Side-chain changes in a minibinder against a DUF4440 protein

A tyrosine lay in the middle of the site, on a target strand whose backbone paired with a strand of the binder. The target was a DUF4440 domain-containing protein from Sphingomonadales, and the binder had 70 residues. All structures and outcomes here were predicted rather than measured, and real binding may differ.

Target sequence: MRARLALTLAPILTGLLLAGTAPAAARQPGRARFFPDPSSVFSADIAFNRLAAEKGLWAAYRATAAEDAVLLVPKAESAKSWLKGRKDDPARAMSWQAYRAFVSCDGRMAATTGTWRRRDGAQGEFVTLWRRDRKGDWKWAFDSRLPGEALPEPPEALEGRVARCKGAPAGAPPTTGPGRDGPPPSPPPSGKDAAIPDDGSLMLSYVVQKDGSREVRLSVWNGAGYDVAVDQRGMAAQ

Starting binder: MIKVKLPDGTEVFFVASKEETKRVAKNMEGETAKEVIKEMVKTIRNMAIEPLTEEEARKLAEKHIKEAAK

In silico complex, binder last:
Amino acid sequence: MRARLALTLAPILTGLLLAGTAPAAARQPGRARFFPDPSSVFSADIAFNRLAAEKGLWAAYRATAAEDAVLLVPKAESAKSWLKGRKDDPARAMSWQAYRAFVSCDGRMAATTGTWRRRDGAQGEFVTLWRRDRKGDWKWAFDSRLPGEALPEPPEALEGRVARCKGAPAGAPPTTGPGRDGPPPSPPPSGKDAAIPDDGSLMLSYVVQKDGSREVRLSVWNGAGYDVAVDQRGMAAQ
Amino acid sequence: MIKVKLPDGTEVFFVASKEETKRVAKNMEGETAKEVIKEMVKTIRNMAIEPLTEEEARKLAEKHIKEAAK
Repeated sequence: MRARLALTLAPILTGLLLAGTAPAAARQPGRARFFPDPSSVFSADIAFNRLAAEKGLWAAYRATAAEDAVLLVPKAESAKSWLKGRKDDPARAMSWQAYRAFVSCDGRMAATTGTWRRRDGAQGEFVTLWRRDRKGDWKWAFDSRLPGEALPEPPEALEGRVARCKGAPAGAPPTTGPGRDGPPPSPPPSGKDAAIPDDGSLMLSYVVQKDGSREVRLSVWNGAGYDVAVDQRGMAAQ
Repeated sequence: MIKVKLPDGTEVFFVASKEETKRVAKNMEGETAKEVIKEMVKTIRNMAIEPLTEEEARKLAEKHIKEAAK
């Protein structure tokens, strides 16, 4: 672990770095910060798709899942138990393309959305929710592949967005960044325990109806409220 | 994960960490928690088969946040 610049906030309560009792046990530095970077989550999605092409969809899911990952198949299932031992079927091989990525303010969560196609002719839209692990690697935590007959038009360019931080000062620069072309995001504010805001800047929600129809929504904090950035509906699979 | 069961049998799920859920449950009158609950209310009303009032959806959201935080 890195011991760095902990000199200012430690004087009193919190900034101590040893496990222990008080906020003095917080003498350990806080967890590493990740710059919110839509390009990194697009890259993770591409690698996931490549692994599925090489090893099969179920194998790719197993290899890249977060510990608490959930699949919508069509009900919500724990990935760890549901994927165990499942064999891929080459006749149902799947490929996909993410067109949009959304990254949380703290850079630890993201979502990708786009279209999927399956070898048997099925197609639709997907949402994948990602979490960074302690090493900074993206692991998927939720995945939904909703069937649809008409695919949306791909956008002219990939869209990358970083959610605003909850509790950021009024007038803080908005997050920007279509992929890697935008300016790097500013570091989070520091000083007087402007601790990195509690991450709730992305909210994923879903429903599965009795007839198997489904809806998945992604809400993104804009500084004053949530905007619904993604709202995908799928019909029951027959 | 917060599961909200509606009177019409619909179940709406919100993907949230345990820590975020517990924090909202501890301070539901805080400004951040109010905005989370407000968005949950909008989502619940959008996903319900049988219409719910804003107050009905809010009571359901608050109840299930508390349950998920345990």

That tyrosine was target Y206. The binder's second strand ran alongside it, the first helix met the target loop around G200, and the second helix lay across target M203, R217 and W221. Each step was compared with the parent, the best design up to that point.

Step 1 made V36L/E39Q in the second helix. Both old residues rested on target M203, and E39 also touched target Y226, hydrogen-bonded to S219 and formed a salt bridge with R217. Computed binding went down sharply, with no reliable placement of the binder. Losing the charge may have mattered, though the larger leucine could also have contributed.

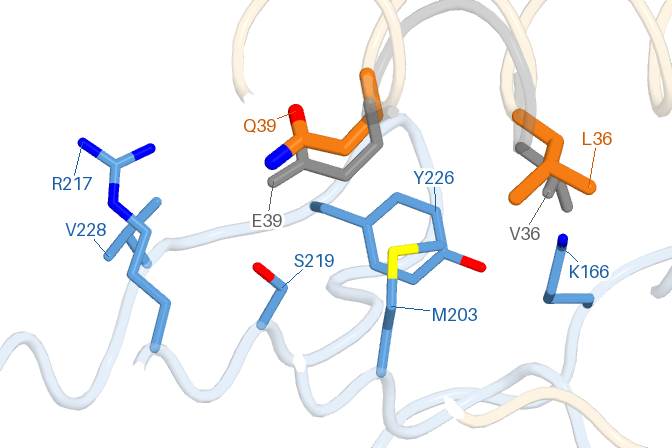
V36L/E39Q near target M203, R217 and S219, with old side chains gray, new ones orange and target residues blue. Dashes in these pictures mark polar contacts in a single prediction; some don't hold up in repeat predictions, and the text doesn't count them.

Step 2 was E20L, at a first-helix glutamate lying against target G200. The calculation strongly disfavored it and settled on no clear binding mode. That small original contact did not explain so large a loss.

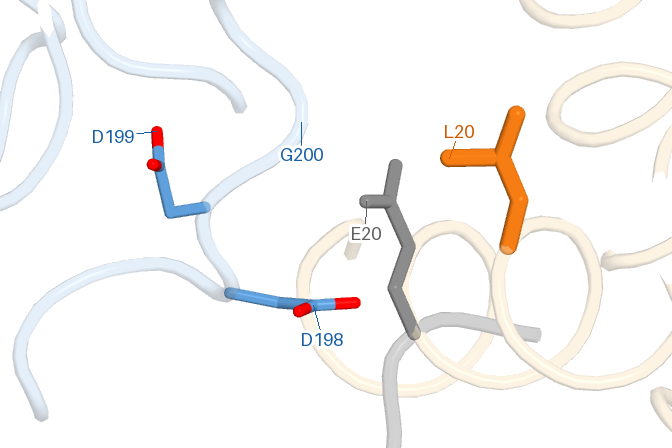
E20L overlaid on the parent's pose, beside target D198, D199 and G200.

Step 3 combined E11R/E39K/M40W. Binder E11 grazed target Y206 to V208, E39 held its polar links to target R217 and S219, and M40 sat on target M203. The variant was predicted to bind much worse and could not be placed with confidence. Lysine might have been repelled by R217, and tryptophan might have been too bulky.

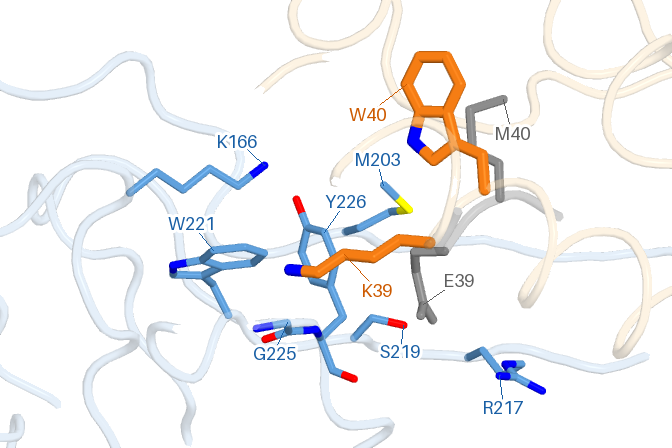
E39K/M40W superimposed on the parent's pose, near target M203, R217 and Y226.

Step 4 introduced V15I in the second strand, where valine touched target L129, L204 and Y206 and shared a backbone hydrogen bond with L204. The modelled interface improved greatly, and this variant became the parent. Isoleucine kept those contacts and also reached target F142, so its extra carbon probably filled spare room in a hydrophobic patch.

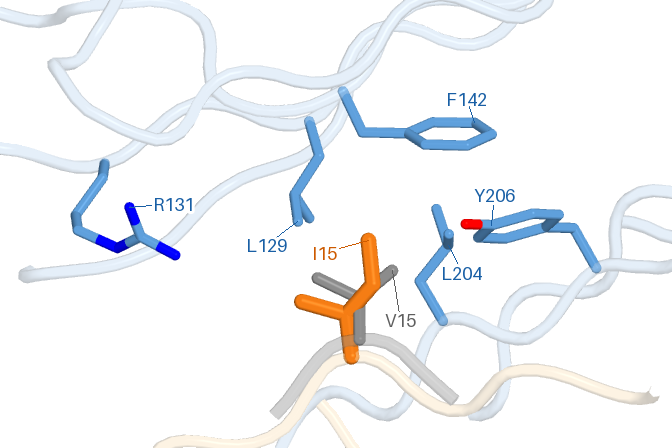
V15I among target L129, F142, L204 and Y206.

Step 5 tried F13E/R23H. Binder F13 met target Y206 through both packing and backbone pairing, while R23, in the first helix, only brushed target D199. Computed binding fell steeply, leaving no trustworthy pose. Glutamate was plausibly a poor cover for the tyrosine ring, but its effect was not separated from that of the histidine.

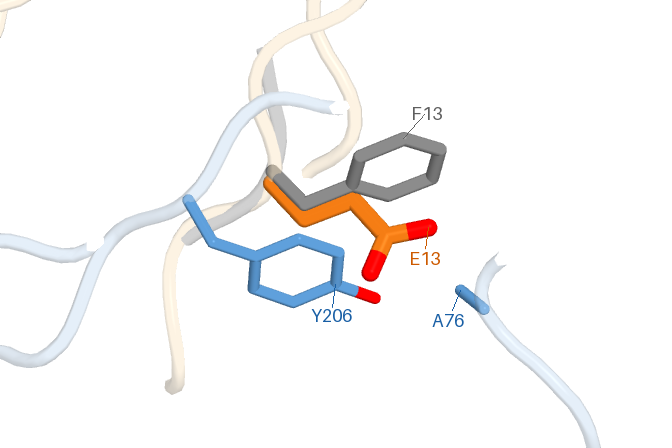
F13E laid over the parent's pose, with target A76 and Y206.

Step 6 made E11Q/E35L/T43V. Binder E11 skimmed the paired target strand, E35 leaned on target W221, and T43 hydrogen-bonded to target R217. The modelled interface deteriorated badly. L35 touched target K166 and W221 and V43 still met R217, but the hydrogen bond was gone, as was the salt bridge from binder E39. Added nonpolar contact apparently did not make up for depriving the arginine of polar partners.

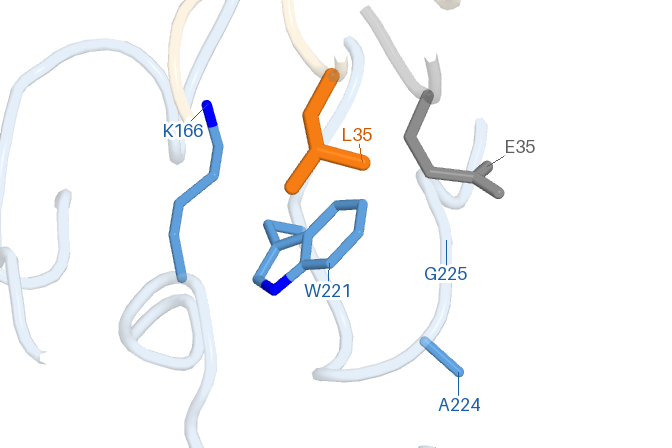
E35L beside target K166 and W221.

In step 7 the changes were F14V/E31N/K42R. Binder F14 covered target M203 and S205; in the second helix, E31 had no stable partner and K42 scarcely reached target R217. The set was heavily disfavored by the calculation, and its docking was uncertain. Removal of the aromatic ring was the likeliest cause, although it was not tested alone.

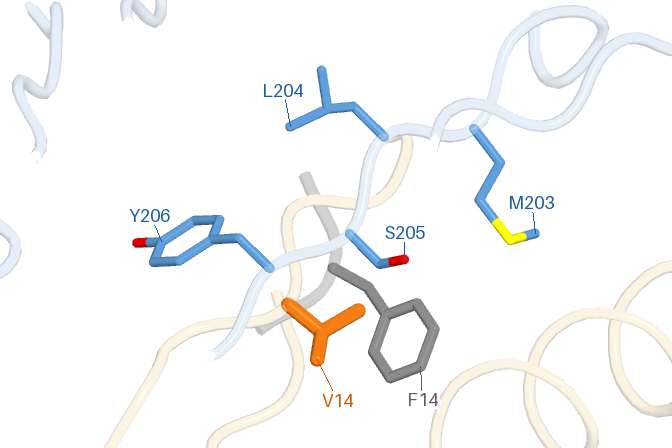
F14V overlaid on the parent's pose, against target M203 to Y206.

Step 8 paired F14L/T32S, replacing the same ring over target M203 and S205 and a threonine in faint contact with target K166 and G167. Predicted binding was far worse, with no dependable complex. As in step 7, an aliphatic residue may have failed to stand in for the flat ring, though the second change clouded that reading.

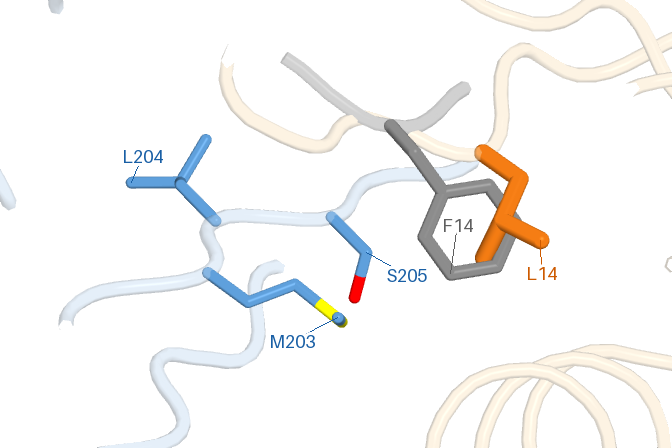
F14L placed on the parent's pose, with target M203, L204 and S205.

Step 9 brought N27H/E35D/E39M. Binder N27, in a loop, made no lasting target contact, E35 lay on target W221, and E39 sat among target M203, R217, S219 and Y226. Computed binding dropped a long way, and no firm pose emerged. Methionine could not supply the salt bridge of E39, which may have been part of the cost.

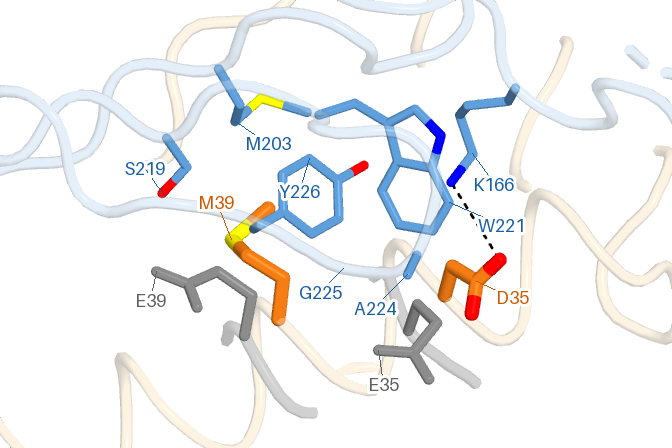
E35D/E39M near target M203, S219, W221 and Y226.

Step 10 was N46D, at a second-helix asparagine hydrogen-bonded to target E215 and R233. Computed binding stayed about level, and the parent was retained. The aspartate formed a salt bridge with target R217, while binder E39 lost its own and T43 lost contact with that arginine. In effect, R217 seemed to have swapped partners.

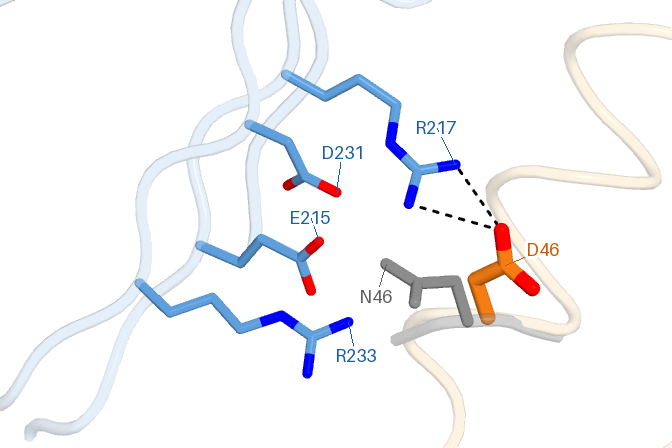
N46D among target E215, R217 and R233.

Step 11 altered neighboring strand positions with V12I/F13V. V12 had only glancing contact with target Y206 and V207, and F13 was paired with Y206 and packed against it. The calculation favored the variant, which became the parent. I12 now rested on V207, and V13 kept both kinds of contact with Y206. Binder D8 gained a backbone hydrogen bond to target K210, while binder M1 and T10 let go of target Y206 and Q209. Beta-branched residues suit strands, which may have helped along with the added packing.

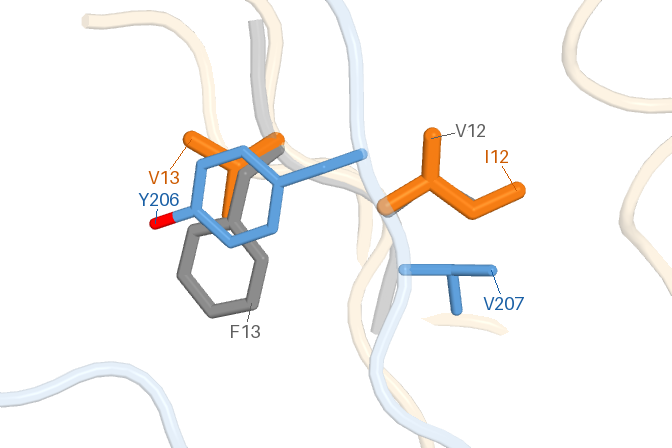
V12I/F13V alongside target Y206 and V207.

Step 12 tested E35D alone, shortening a glutamate that touched target W221 and G225. Computed binding went down. Aspartate retained W221 and gained a salt bridge to target K166, but the G225 contact disappeared, along with links from binder R23 to target D198 and binder M47 to target Q209. The shorter reach may have shifted how the binder sat.

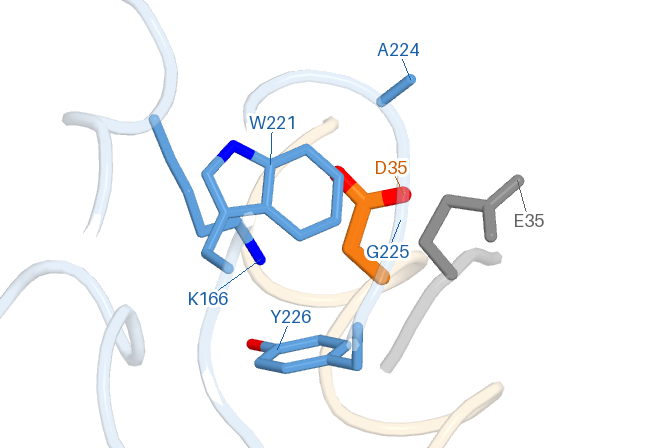
E35D with target K166, W221 and G225.

Step 13 applied E11R/I12W/I15M to the second strand. E11 lightly touched the target strand, I12 lay on target V207, and I15 filled the patch around target F142. The design was predicted to bind much worse, and its position was unresolved. Giving up beta-branched residues for longer ones could have upset both strand shape and fit.

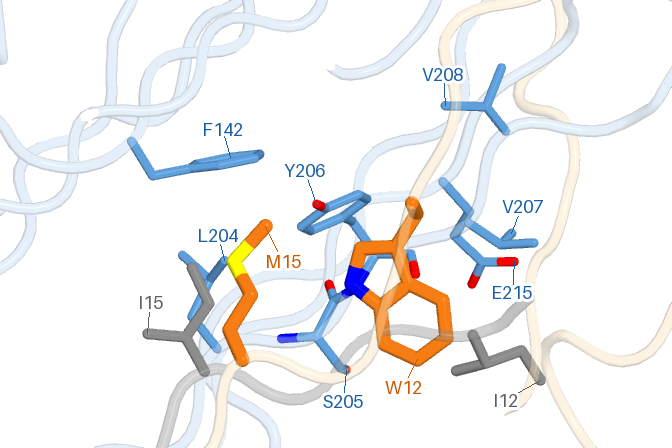
I12W/I15M superimposed on the parent's pose, near target F142, L204 and V207.

Step 14 made F14L/E20S/E39R. Binder F14 covered target M203 and S205, E20 formed a salt bridge with target K166 but lay close to the like-charged D198, and E39 engaged target R217 and S219. The calculation disfavored this by a wide margin and gave no convincing pose. An arginine facing R217 and the missing ring were both plausible causes.

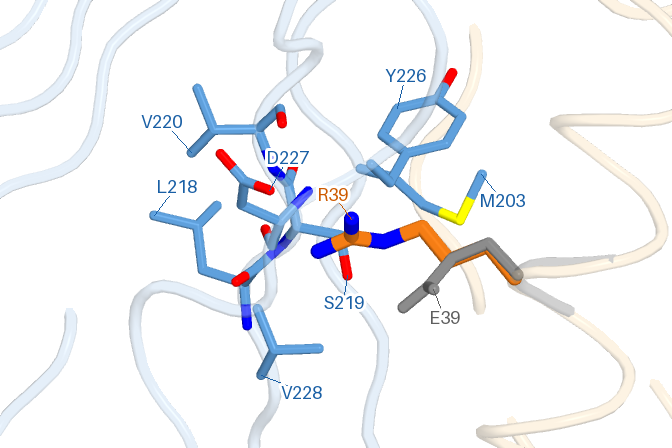
E39R laid over the parent's pose, among target M203, S219 and Y226.

Step 15 tried F14H/I15Y, at the ring over target M203 and S205 and the isoleucine against target L129, F142, L204 and Y206. The modelled interface deteriorated severely. Histidine hydrogen-bonded to S205 but left M203, while tyrosine kept the backbone pairing and touched target A141 in place of F142 and Y206. These more polar rings probably matched the hydrophobic surfaces poorly.

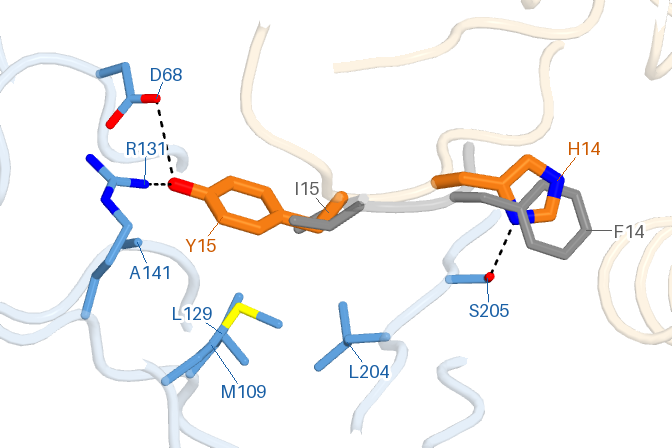
F14H/I15Y near target L129, A141, L204 and S205.

Step 16 combined E20L/K42E/N46D. Binder E20 lay by target K166, D198 and G200, K42 grazed target R217, and N46 hydrogen-bonded to target E215 and R233. Computed binding went up, and all three changes were carried forward. L20 nestled against target P197 and G200, E42 had no steady partner, and D46 formed a salt bridge with R217. Binder R23 switched its salt bridge from target D198 to D199, and binder T32 hydrogen-bonded to the backbone of target A195. Relief of repulsion near D198 may have helped, but on earlier parents E20L alone had been strongly disfavored and N46D neutral. The gain therefore seemed to depend on the combination or on the altered strand.

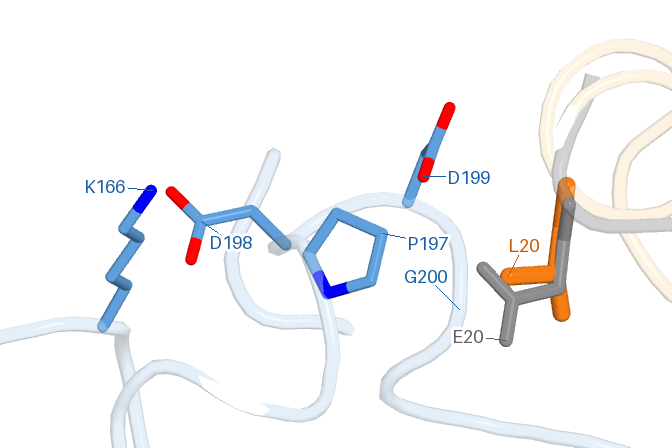
E20L beside target P197, D198 and G200.

Step 17 introduced V13L/E31R/E39Q. Binder V13 paired with target Y206, E31 just reached target A195, and E39 touched target M203, S219 and Y226, by now without its salt bridge. Predicted binding was much worse, with no well-defined complex. Every variant that replaced E39 had fared badly, which suggested a need for glutamate, although each carried other changes.

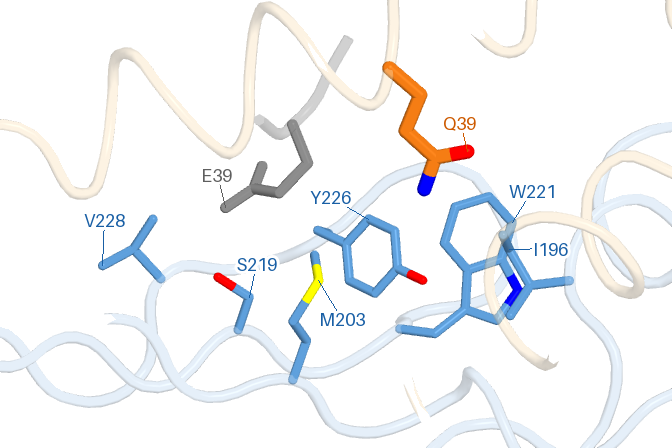
E39Q overlaid on the parent's pose, near target M203, S219 and Y226.

Step 18 was E31D, at the glutamate that skimmed target A195. The calculation showed no real preference, and the parent stayed. Aspartate sat more firmly against A195, but this peripheral contact apparently counted for little.

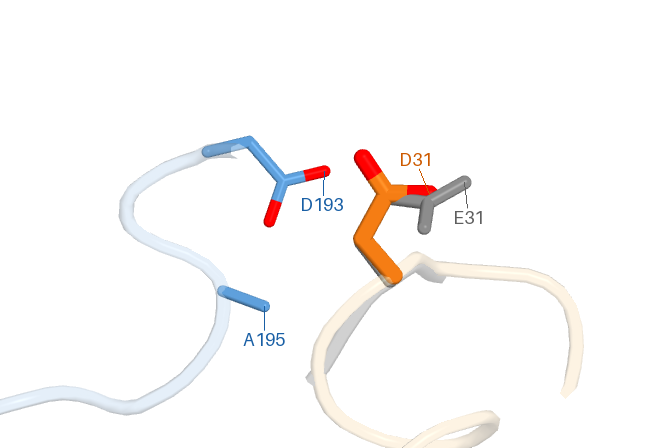
E31D next to target D193 and A195.

The best design was that of step 16, carrying V12I/F13V/V15I/E20L/K42E/N46D, and it was predicted to bind far better than the start.

Final binder: MIKVKLPDGTEIVFIASKELTKRVAKNMEGETAKEVIKEMVETIRDMAIEPLTEEEARKLAEKHIKEAAK

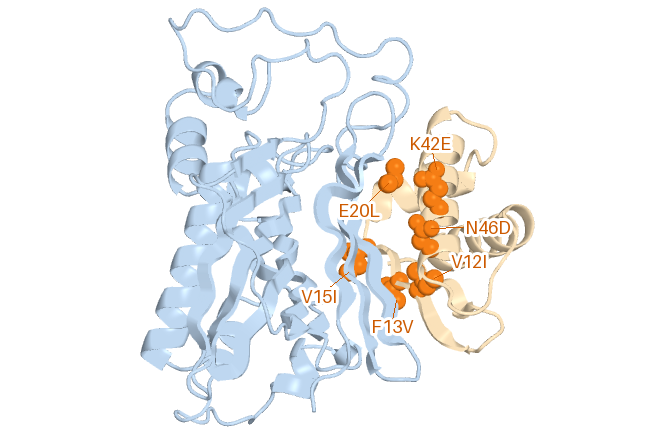
The whole final complex, with the target pale blue, the binder pale orange and side chains that differ from the start as orange spheres.

Overall, the predictions favored a binder strand paired through positions 13 and 15 with target Y206 and L204. Isoleucine at 15, reaching target F142, had the clearest support. Isoleucine at 12 and valine at 13 were favored together, and phenylalanine at 14 was best left in place. On the second helix they favored glutamate at 39 against target M203, S219 and Y226, glutamate over aspartate at 35 beside target W221, and polar residues at 43 and 46 near target R217. Leucine at 20 was favored only in company with other changes, and either acid served at 31.

The changes to avoid, judged mostly from combined variants, were a neutral or positive residue at 39, a smaller or more polar one at 14, a charge at 13, and long or bulky replacements for the isoleucines at 12 and 15.